# Design review: a minibinder against an EthD domain-containing protein

The surface covered by the binder ran across two helical stretches of the target, their neighbouring loops and a little of a strand. It was largely hydrophobic at one end and rich in acidic and basic side chains at the other. The target was an EthD domain-containing protein from Actinomycetes, and the 84-residue minibinder faced it mainly with its strands.

Target sequence: MSYKIVAFLAKREGLSMEDFVDYYENRHVPLVLGLPETPNSYVRNYIEPSGDDIEFDVISELRFDDEGAYKRWIAAMFAPNSGIPEDEDQFLDRRRTRSHVVRECPISSVQ

Starting binder sequence: DEPYWEKKMLNKEEAKELIKRVKEYKKKLEKKLGREVKTKEKHLGDVYFLYLFTEELEALAVLRVIKDGDKYFSELWSAYDFNQ

Predicted starting complex, target first:
């Protein structure tokens, strides 16, 4: 059984989508994965242009063994020397960021 | 006690009051945990950070306050219920 978070993230004002993706993939993700606690899976789904107004630029999926692992990861992210909250402000608009615990129901899902 | 998350759009005085409340929360945490709680503050551009943590650097709370003109966006996370 896994514990899944879905995060809806918006790029910081003034960044192109190209620069946003570059920062997230090449600066932020390595910083997160260098922490003493990490997700089992970390998938970034960048939203393709569609002509519609979109509130978010990327939907990120994170998986953990259980809620305890998630809570330890949150604590590692917010540790005073992690640098993570500061790094988030380099490329994210925190005002428009949302995240949720989700229940996943795949095709051929189990109980 | 459950983790606490809060996001608000504040005026200047409300932002100052929230910062004061988070600093005062240190004492409530020390009483609750029977342990010393440390604080760390940072100013980076338009963003103010306030961290509460244990001597072992375990996070207890993080407040982010972002200045945007006359408004202030606040984001607070706490490992325990901030309002109790």
């Amino acid at each position: 059984m896994s514990y899944k978070i879905v995060a809806f993230l918006a790029k910081r004002e003034g960044l192109s989508m190209e620069d946003f993706v570059d920062y997230y993939e090449n600066r932020h993700v390595p910083l997160v994965l260098g922490l003493p606690e990490t997700p089992n899976s970390y998938v970034r789904n960048y939203i393709e242009p569609s002509g519609d107004d979109i509130e978010f630029d990327v939907i990120s999926e994170l998986r953990f063994d259980d809620e305890g692992a998630y809570k330890r990861w949150i604590a590692a992210m917010f540790a005073p020397n992690s640098g993570i909250p500061e790094d988030e402000d380099q490329f994210l608009d925190r005002r428009r960021t949302r995240s949720h615990v989700v229940r996943e129901c795949p095709i051929s899902s189990v109980q | 006690d459950e983790p606490y998350w809060e996001k608000k759009m504040l005026n200047k005085e409300e932002a100052k009051e929230l910062i004061k409340r988070v600093k005062e929360y240190k004492k409530k945490l020390e009483k609750k945990l029977g342990r010393e709680v440390k604080t760390k503050e940072k100013h980076l551009g338009d963003v103010y950070f306030l961290y509460l943590f244990t001597e072992e650097l375990e996070a207890l709370a993080v407040l982010r306050v972002i200045k945007d003109g006359d408004k202030y966006f606040s984001e607070l996370w706490s490992a325990y219920d901030f309002n109790q």

All structures and outcomes here were computed, and none was checked by experiment. Each trial mutated the best design so far, called the reference, and was compared with it. Mutations always refer to the binder.

## Trial 1: Y51R and L57E

Binder Y51, on strand 3, lay against target P80 and P85 and hydrogen-bonded to target E86, while binder L57 touched P80 from a loop. Together, Y51R and L57E left a far weaker predicted binder and were dropped. The mutant could not be placed reliably on the target. Charged groups may have suited the proline surface poorly, but the effects of the two mutations could not be separated.

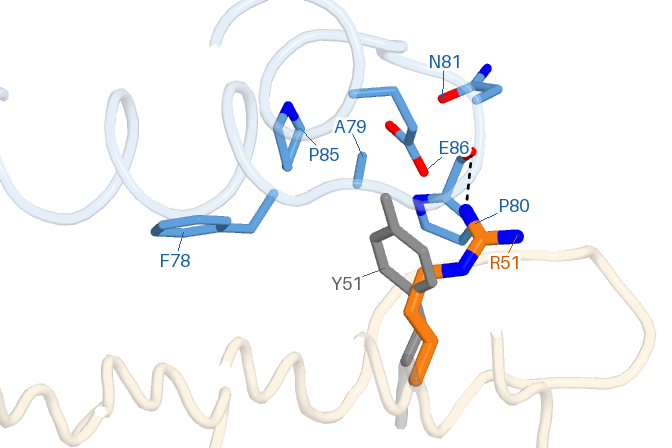
Binder Y51R, with the old side chain in gray, the new one in orange, and target residues including P80, P85 and E86 in blue. Here and below, any dashes link polar atoms that lie close in one sampled model; some don't hold up in repeat predictions, and the text doesn't count them.

## Trial 2: W77Y

W77Y put a smaller aromatic ring on strand 5, where tryptophan rested on target I74 and F78. Modelled binding moved neither up nor down appreciably, so W77 stayed. Tyrosine reached the same residues, suggesting that its ring was enough to cover this hydrophobic patch.

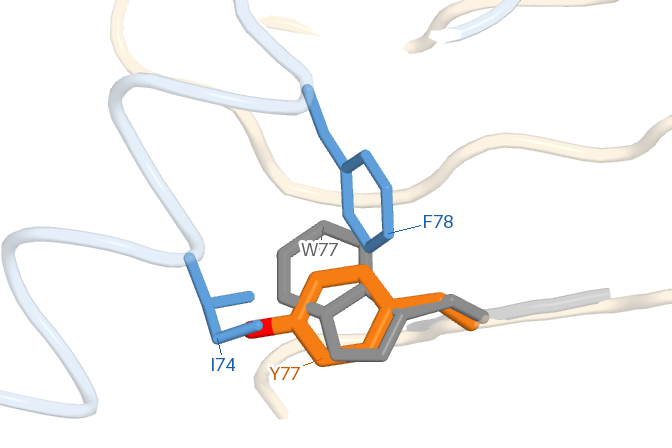
Binder W77Y beside target I74 and F78.

## Trial 3: K42Y

K42Y replaced a strand 2 lysine that lay along target E86 and formed a salt bridge with it. In this binder, the mutation sharply reduced predicted binding and was discarded. No dependable pose emerged. Losing the positive charge beside E86, or having to fit a bulky ring there, may have been responsible.

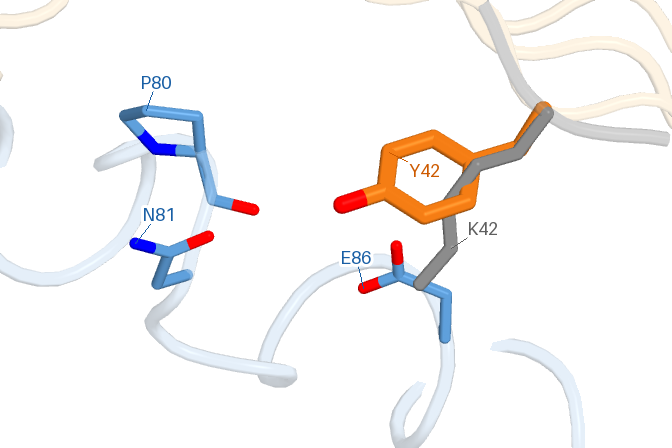
Binder K42Y laid onto the earlier design's pose, near target P80, N81 and E86.

## Trial 4: L44Q

Binder L44, on strand 2, held a nonpolar side chain against target E86. The L44Q mutant was expected to bind more avidly than the reference and took its place. Glutamine kept the contact and added a hydrogen bond to the E86 backbone. Elsewhere, binder K7 no longer sat near the like-charged target R98, and binder K40 lost its hydrogen bond to target N81. A longer, more flexible side chain may have fitted this site better than leucine.

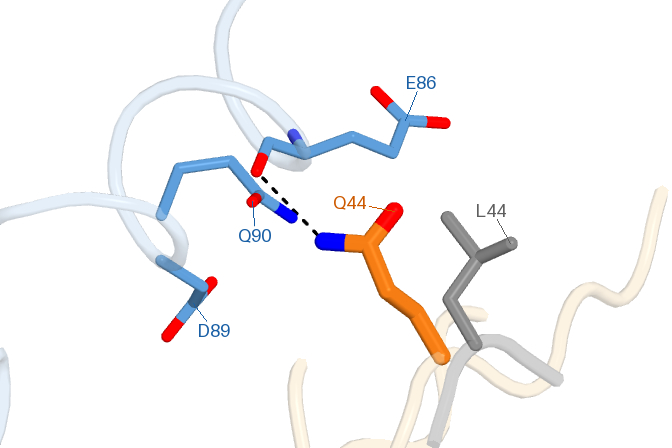
Binder L44Q with target E86, D89 and Q90.

## Trial 5: F49Y

F49Y added a hydroxyl to a strand 3 ring that sat against target P85 and E86. It left the design about equally good in the prediction and was not kept. Tyrosine retained the packing and hydrogen-bonded to target D89, and binder K40 regained target N81. However, the bond from binder Q44 to the target backbone disappeared, as did a salt bridge from binder E2 to target K71, so gains and losses may have cancelled.

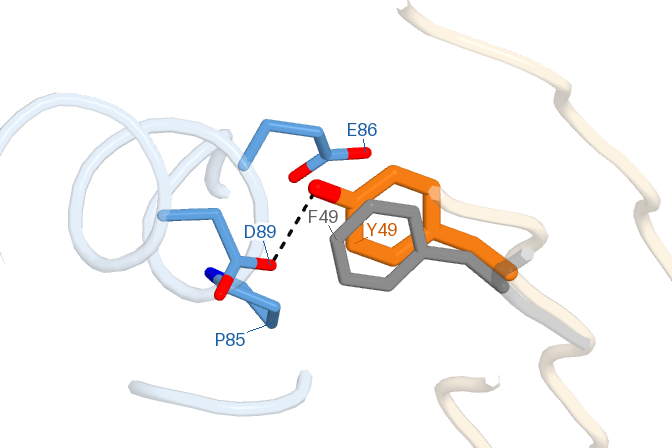
Binder F49Y with target P85, E86 and D89.

## Trial 6: L57M

L57M exchanged the loop leucine touching target P80 for a more flexible hydrophobic residue. Computed binding held roughly level, and L57 stayed. Methionine touched target N81 as well as P80, while binder K7 again approached target R98. Either side chain apparently gave the proline adequate cover.

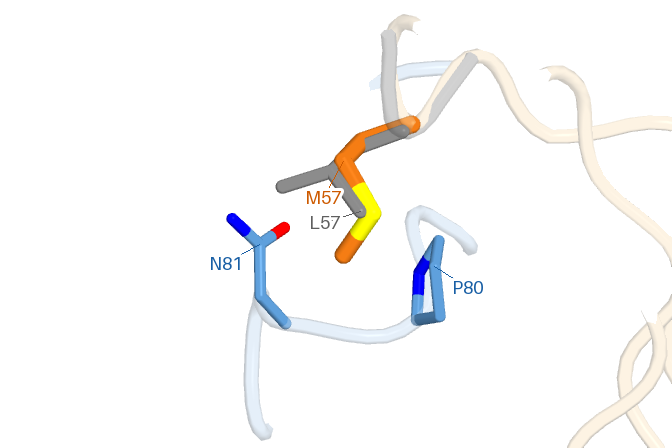
Binder L57M next to target P80 and N81.

## Trial 7: W77I

W77I put a branched aliphatic side chain in place of the strand 5 ring that covered target I74 and F78. The mutation greatly reduced predicted binding and was rejected. Isoleucine still met F78 but no longer reached I74. Since tyrosine had been tolerated, the position probably needed the reach and flat face of an aromatic ring, beyond simple hydrophobicity.

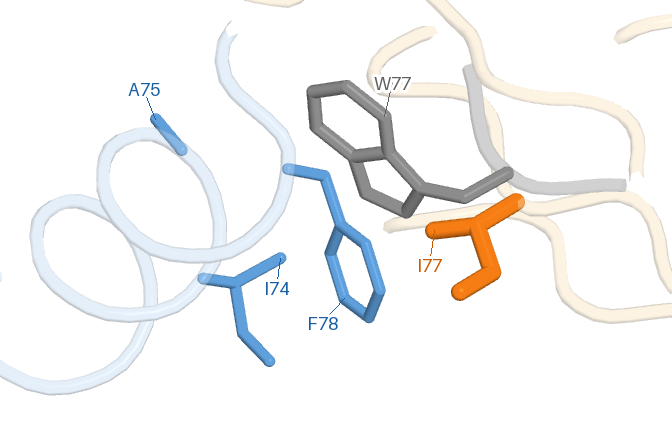
Binder W77I facing target I74, A75 and F78.

## Trial 8: V62A

Binder V62, on strand 4, was in contact with target F78. The V62A mutant was predicted to bind more tightly and became the reference, carrying L44Q with it. Alanine still touched F78, binder W77 now reached target A75, and binder K40 recovered its hydrogen bond to target N81. Removing valine's branch next to the backbone may have let the surrounding residues settle more closely.

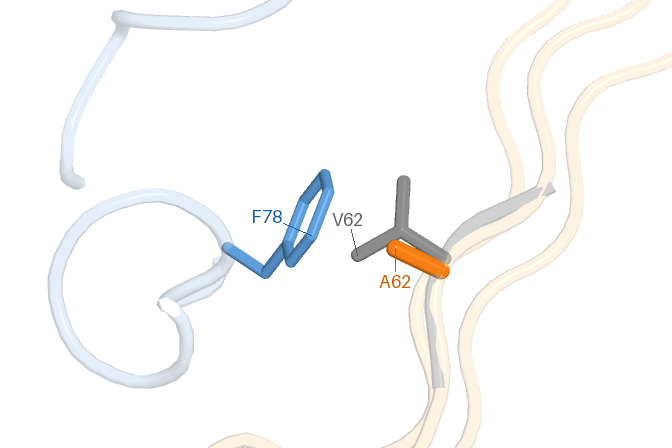
Binder V62A against target F78.

## Trial 9: Q44M

Q44M removed the amide through which this strand 2 residue, lying against target E86, bonded to the target backbone. The mutation left an about equally good binder in the model, so Q44 remained. Methionine kept the packing without the hydrogen bond, and binder K42 restored a salt bridge to E86 that the reference lacked. The hydrogen bond therefore seemed dispensable, either because side-chain shape mattered more or because the salt bridge compensated.

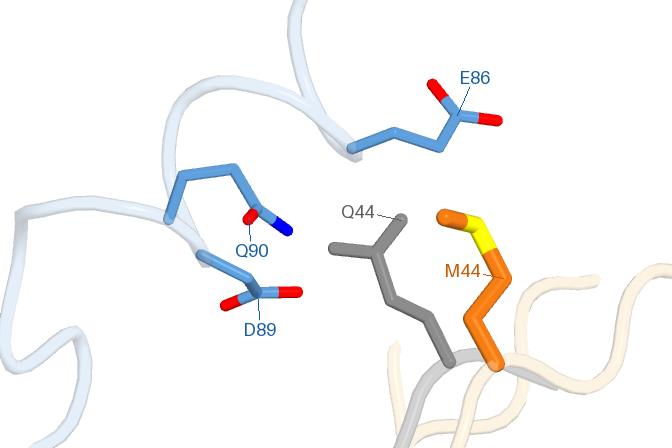
Binder Q44M with target E86, D89 and Q90.

## Trial 10: Y51R and D68L

Y51R replaced the tyrosine contacting target P80, P85 and E86, while D68L replaced a strand 4 aspartate paired with target R95. Modelled binding moved downward, and neither was kept. Arginine formed a salt bridge with E86 and touched P80 but lost P85, and leucine lay against R95 without pairing its charge. Other contacts appeared, including binder M9 with target R95 and binder I66 with target R94. They apparently did not make up for the lost ring, the lost charge pair, or both.

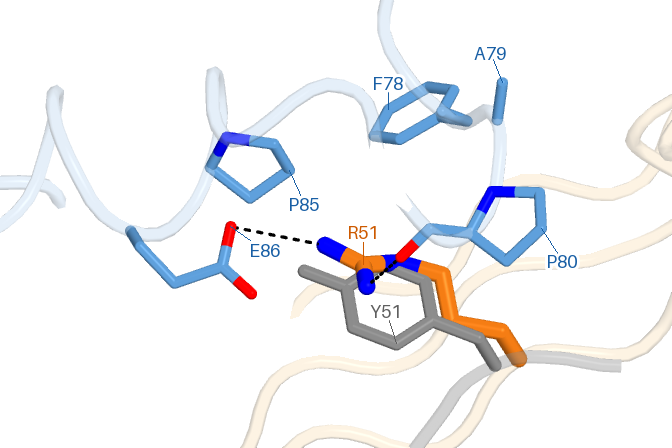
Binder Y51R among target F78, A79, P80, P85 and E86.

## Trial 11: K40R

Binder K40, on strand 2, leaned on target P80 and hydrogen-bonded to its backbone and to target N81. K40R did not noticeably alter predicted binding and was set aside. Arginine reproduced these contacts, and binder I66 came against target R94. Both long, basic hydrogen-bond donors seemed able to serve this target loop.

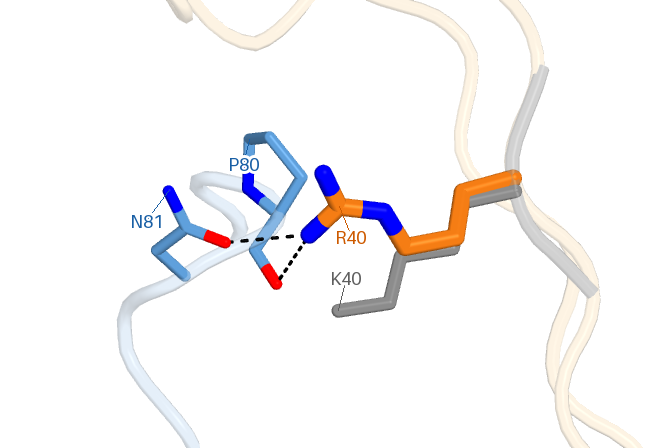
Binder K40R beside target P80 and N81.

## Trial 12: Y51K

Y51K alone replaced the strand 3 ring that spanned target P80 and P85 and bonded to E86. The mutant was expected to bind far less avidly than the reference and was dropped. Its position on the target was too uncertain for contacts to be read. A positive charge near E86 was apparently no substitute for tyrosine's ring and hydroxyl.

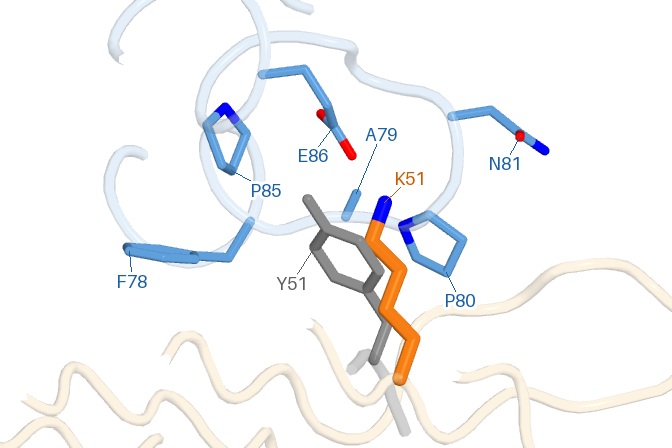
Binder Y51K with target residues including P80, P85 and E86.

## Trial 13: A59T and R64S

Binder A59, in a loop, touched target A75 and F78. Binder R64, on strand 4, formed salt bridges with target E88 and D89, bonded to the P85 backbone and lay against P85, D89 and R94. A59T with R64S left a much weaker predicted binder, and both were rejected.

Threonine still touched F78 and hydrogen-bonded to the target backbone at F78 and A79, while serine made only a hydrogen bond to R94. Binder Y51 lost target P85, and binder L57 lost target P80. Losing the arginine network was a plausible cause, although threonine may also have displaced the loop.

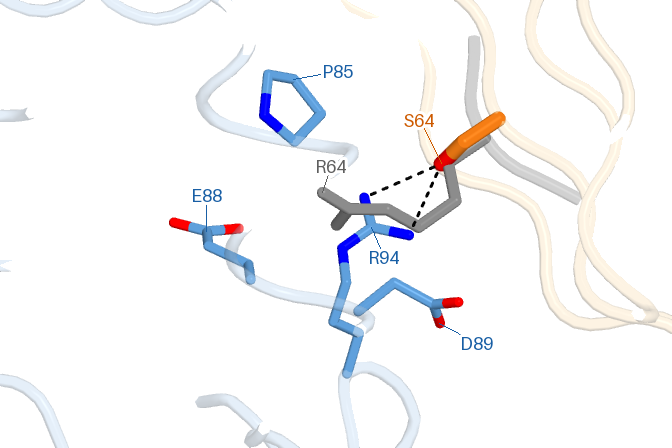
Binder R64S with target P85, E88, D89 and R94.

## Trial 14: P3D and A62F

P3D changed a loop proline resting on target K71, and A62F enlarged the strand 4 alanine facing target F78. Computed binding moved upward, and both mutations entered the reference. Aspartate only grazed K71, which also lost its salt bridge to binder E2. Phenylalanine reached target P85 as well as F78, binder Y51 gained target F78 and A79, and binder K42 paired with target E86.

Fuller hydrophobic packing seemed the likelier explanation, but neither mutation was tested alone. Since alanine had also improved on valine, shape may have mattered more than size at position 62.

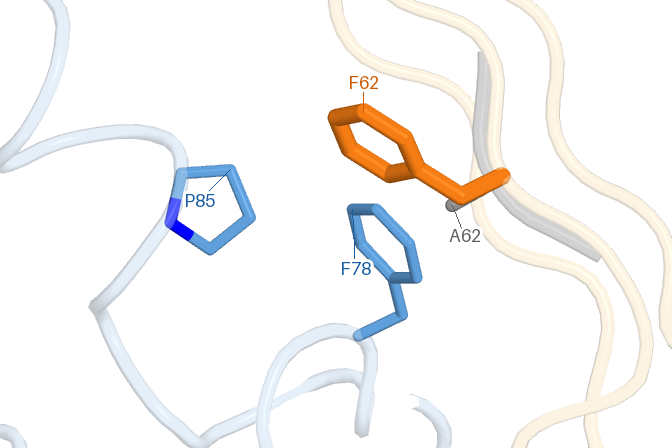
Binder A62F with target F78 and P85.

## Trial 15: K7R and V47A

Binder K7, on strand 1, bonded to the backbone of target T97 near the like-charged R94, and binder V47, on strand 3, touched target D89. K7R with V47A did little to alter predicted binding, and neither was retained. Arginine kept the T97 bond and added one to the R94 backbone, but sat near target R98. Alanine scarcely reached D89, which lost its contacts with binder R64 and met binder F49 instead. These changes may have offset one another.

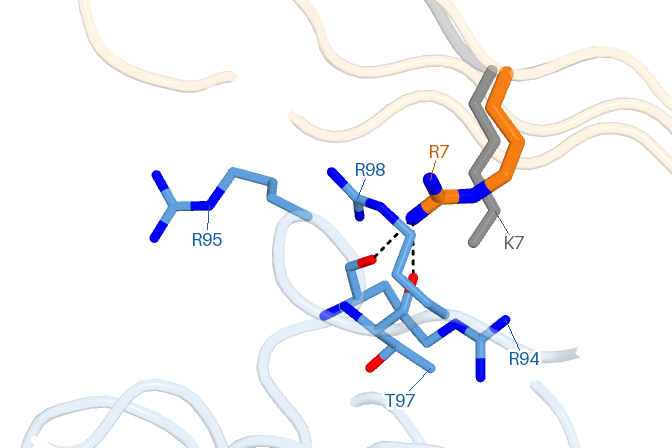
Binder K7R near target R94, R95, T97 and R98.

## Trial 16: Y51D

Binder Y51 now lay against target F78, A79, P80 and P85 while hydrogen-bonding to E86. The Y51D mutant was predicted to bind far more weakly, so the reference stood. No reliable bound arrangement was found. A short carboxylate probably could not cover the nonpolar surface and may have been repelled by E86.

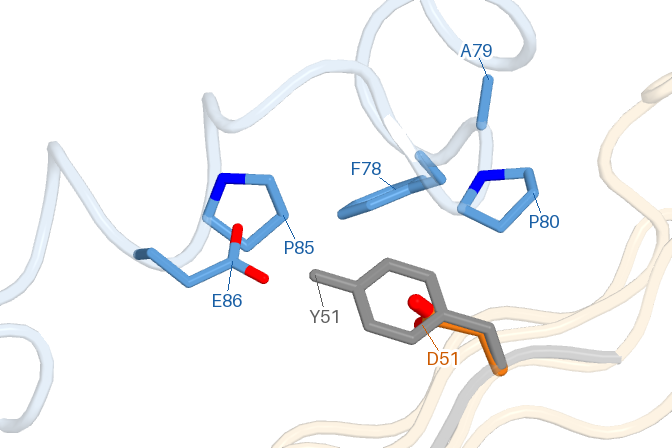
Binder Y51D laid onto the earlier design's pose, with target F78, A79, P80, P85 and E86.

## The resulting design and what the target favored

The best design came from trial 14 and carried P3D, L44Q and V62F, the last reached by way of alanine. Its predicted binding was far better than that of the starting design, and its interface was modelled with confidence.

Final binder sequence: DEDYWEKKMLNKEEAKELIKRVKEYKKKLEKKLGREVKTKEKHQGDVYFLYLFTEELEALAFLRVIKDGDKYFSELWSAYDFNQ

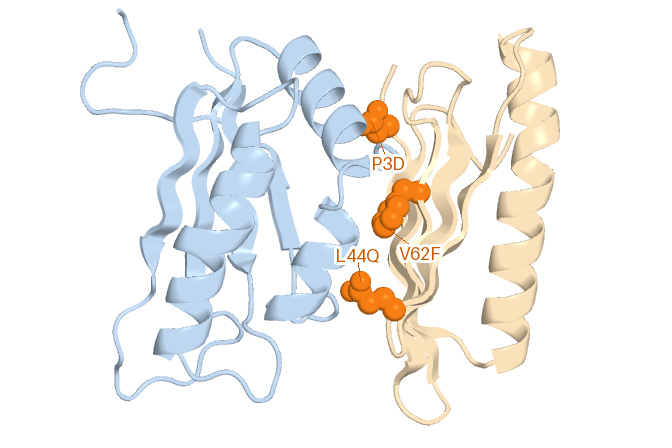
The whole final complex, with the target in pale blue, the binder in pale orange and side chains that differ from the start as orange spheres.

The predictions favored aromatic cover over target I74, F78, P80 and P85. Tyrosine at binder position 51 was the clearest preference, since every variant with a charge there fared worse. Binder position 77 accepted tryptophan or tyrosine. Position 62 did better with alanine than valine, and better again with phenylalanine in the company of P3D.

Along the acidic helix, the predictions favored binder K42 opposite target E86 and probably binder R64 opposite E88 and D89, although the D89 salt bridge was lost once without a net cost. The case for R64, like that for binder D68 opposite target R95, rested on a double mutant. Other binder positions allowed a choice: glutamine or methionine at 44, lysine or arginine at 40, phenylalanine or tyrosine at 49, and leucine or methionine at 57.

The binder changes that the predictions argued against most clearly were a charged residue at 51, isoleucine at 77, tyrosine at 42, and the combination of A59T with R64S.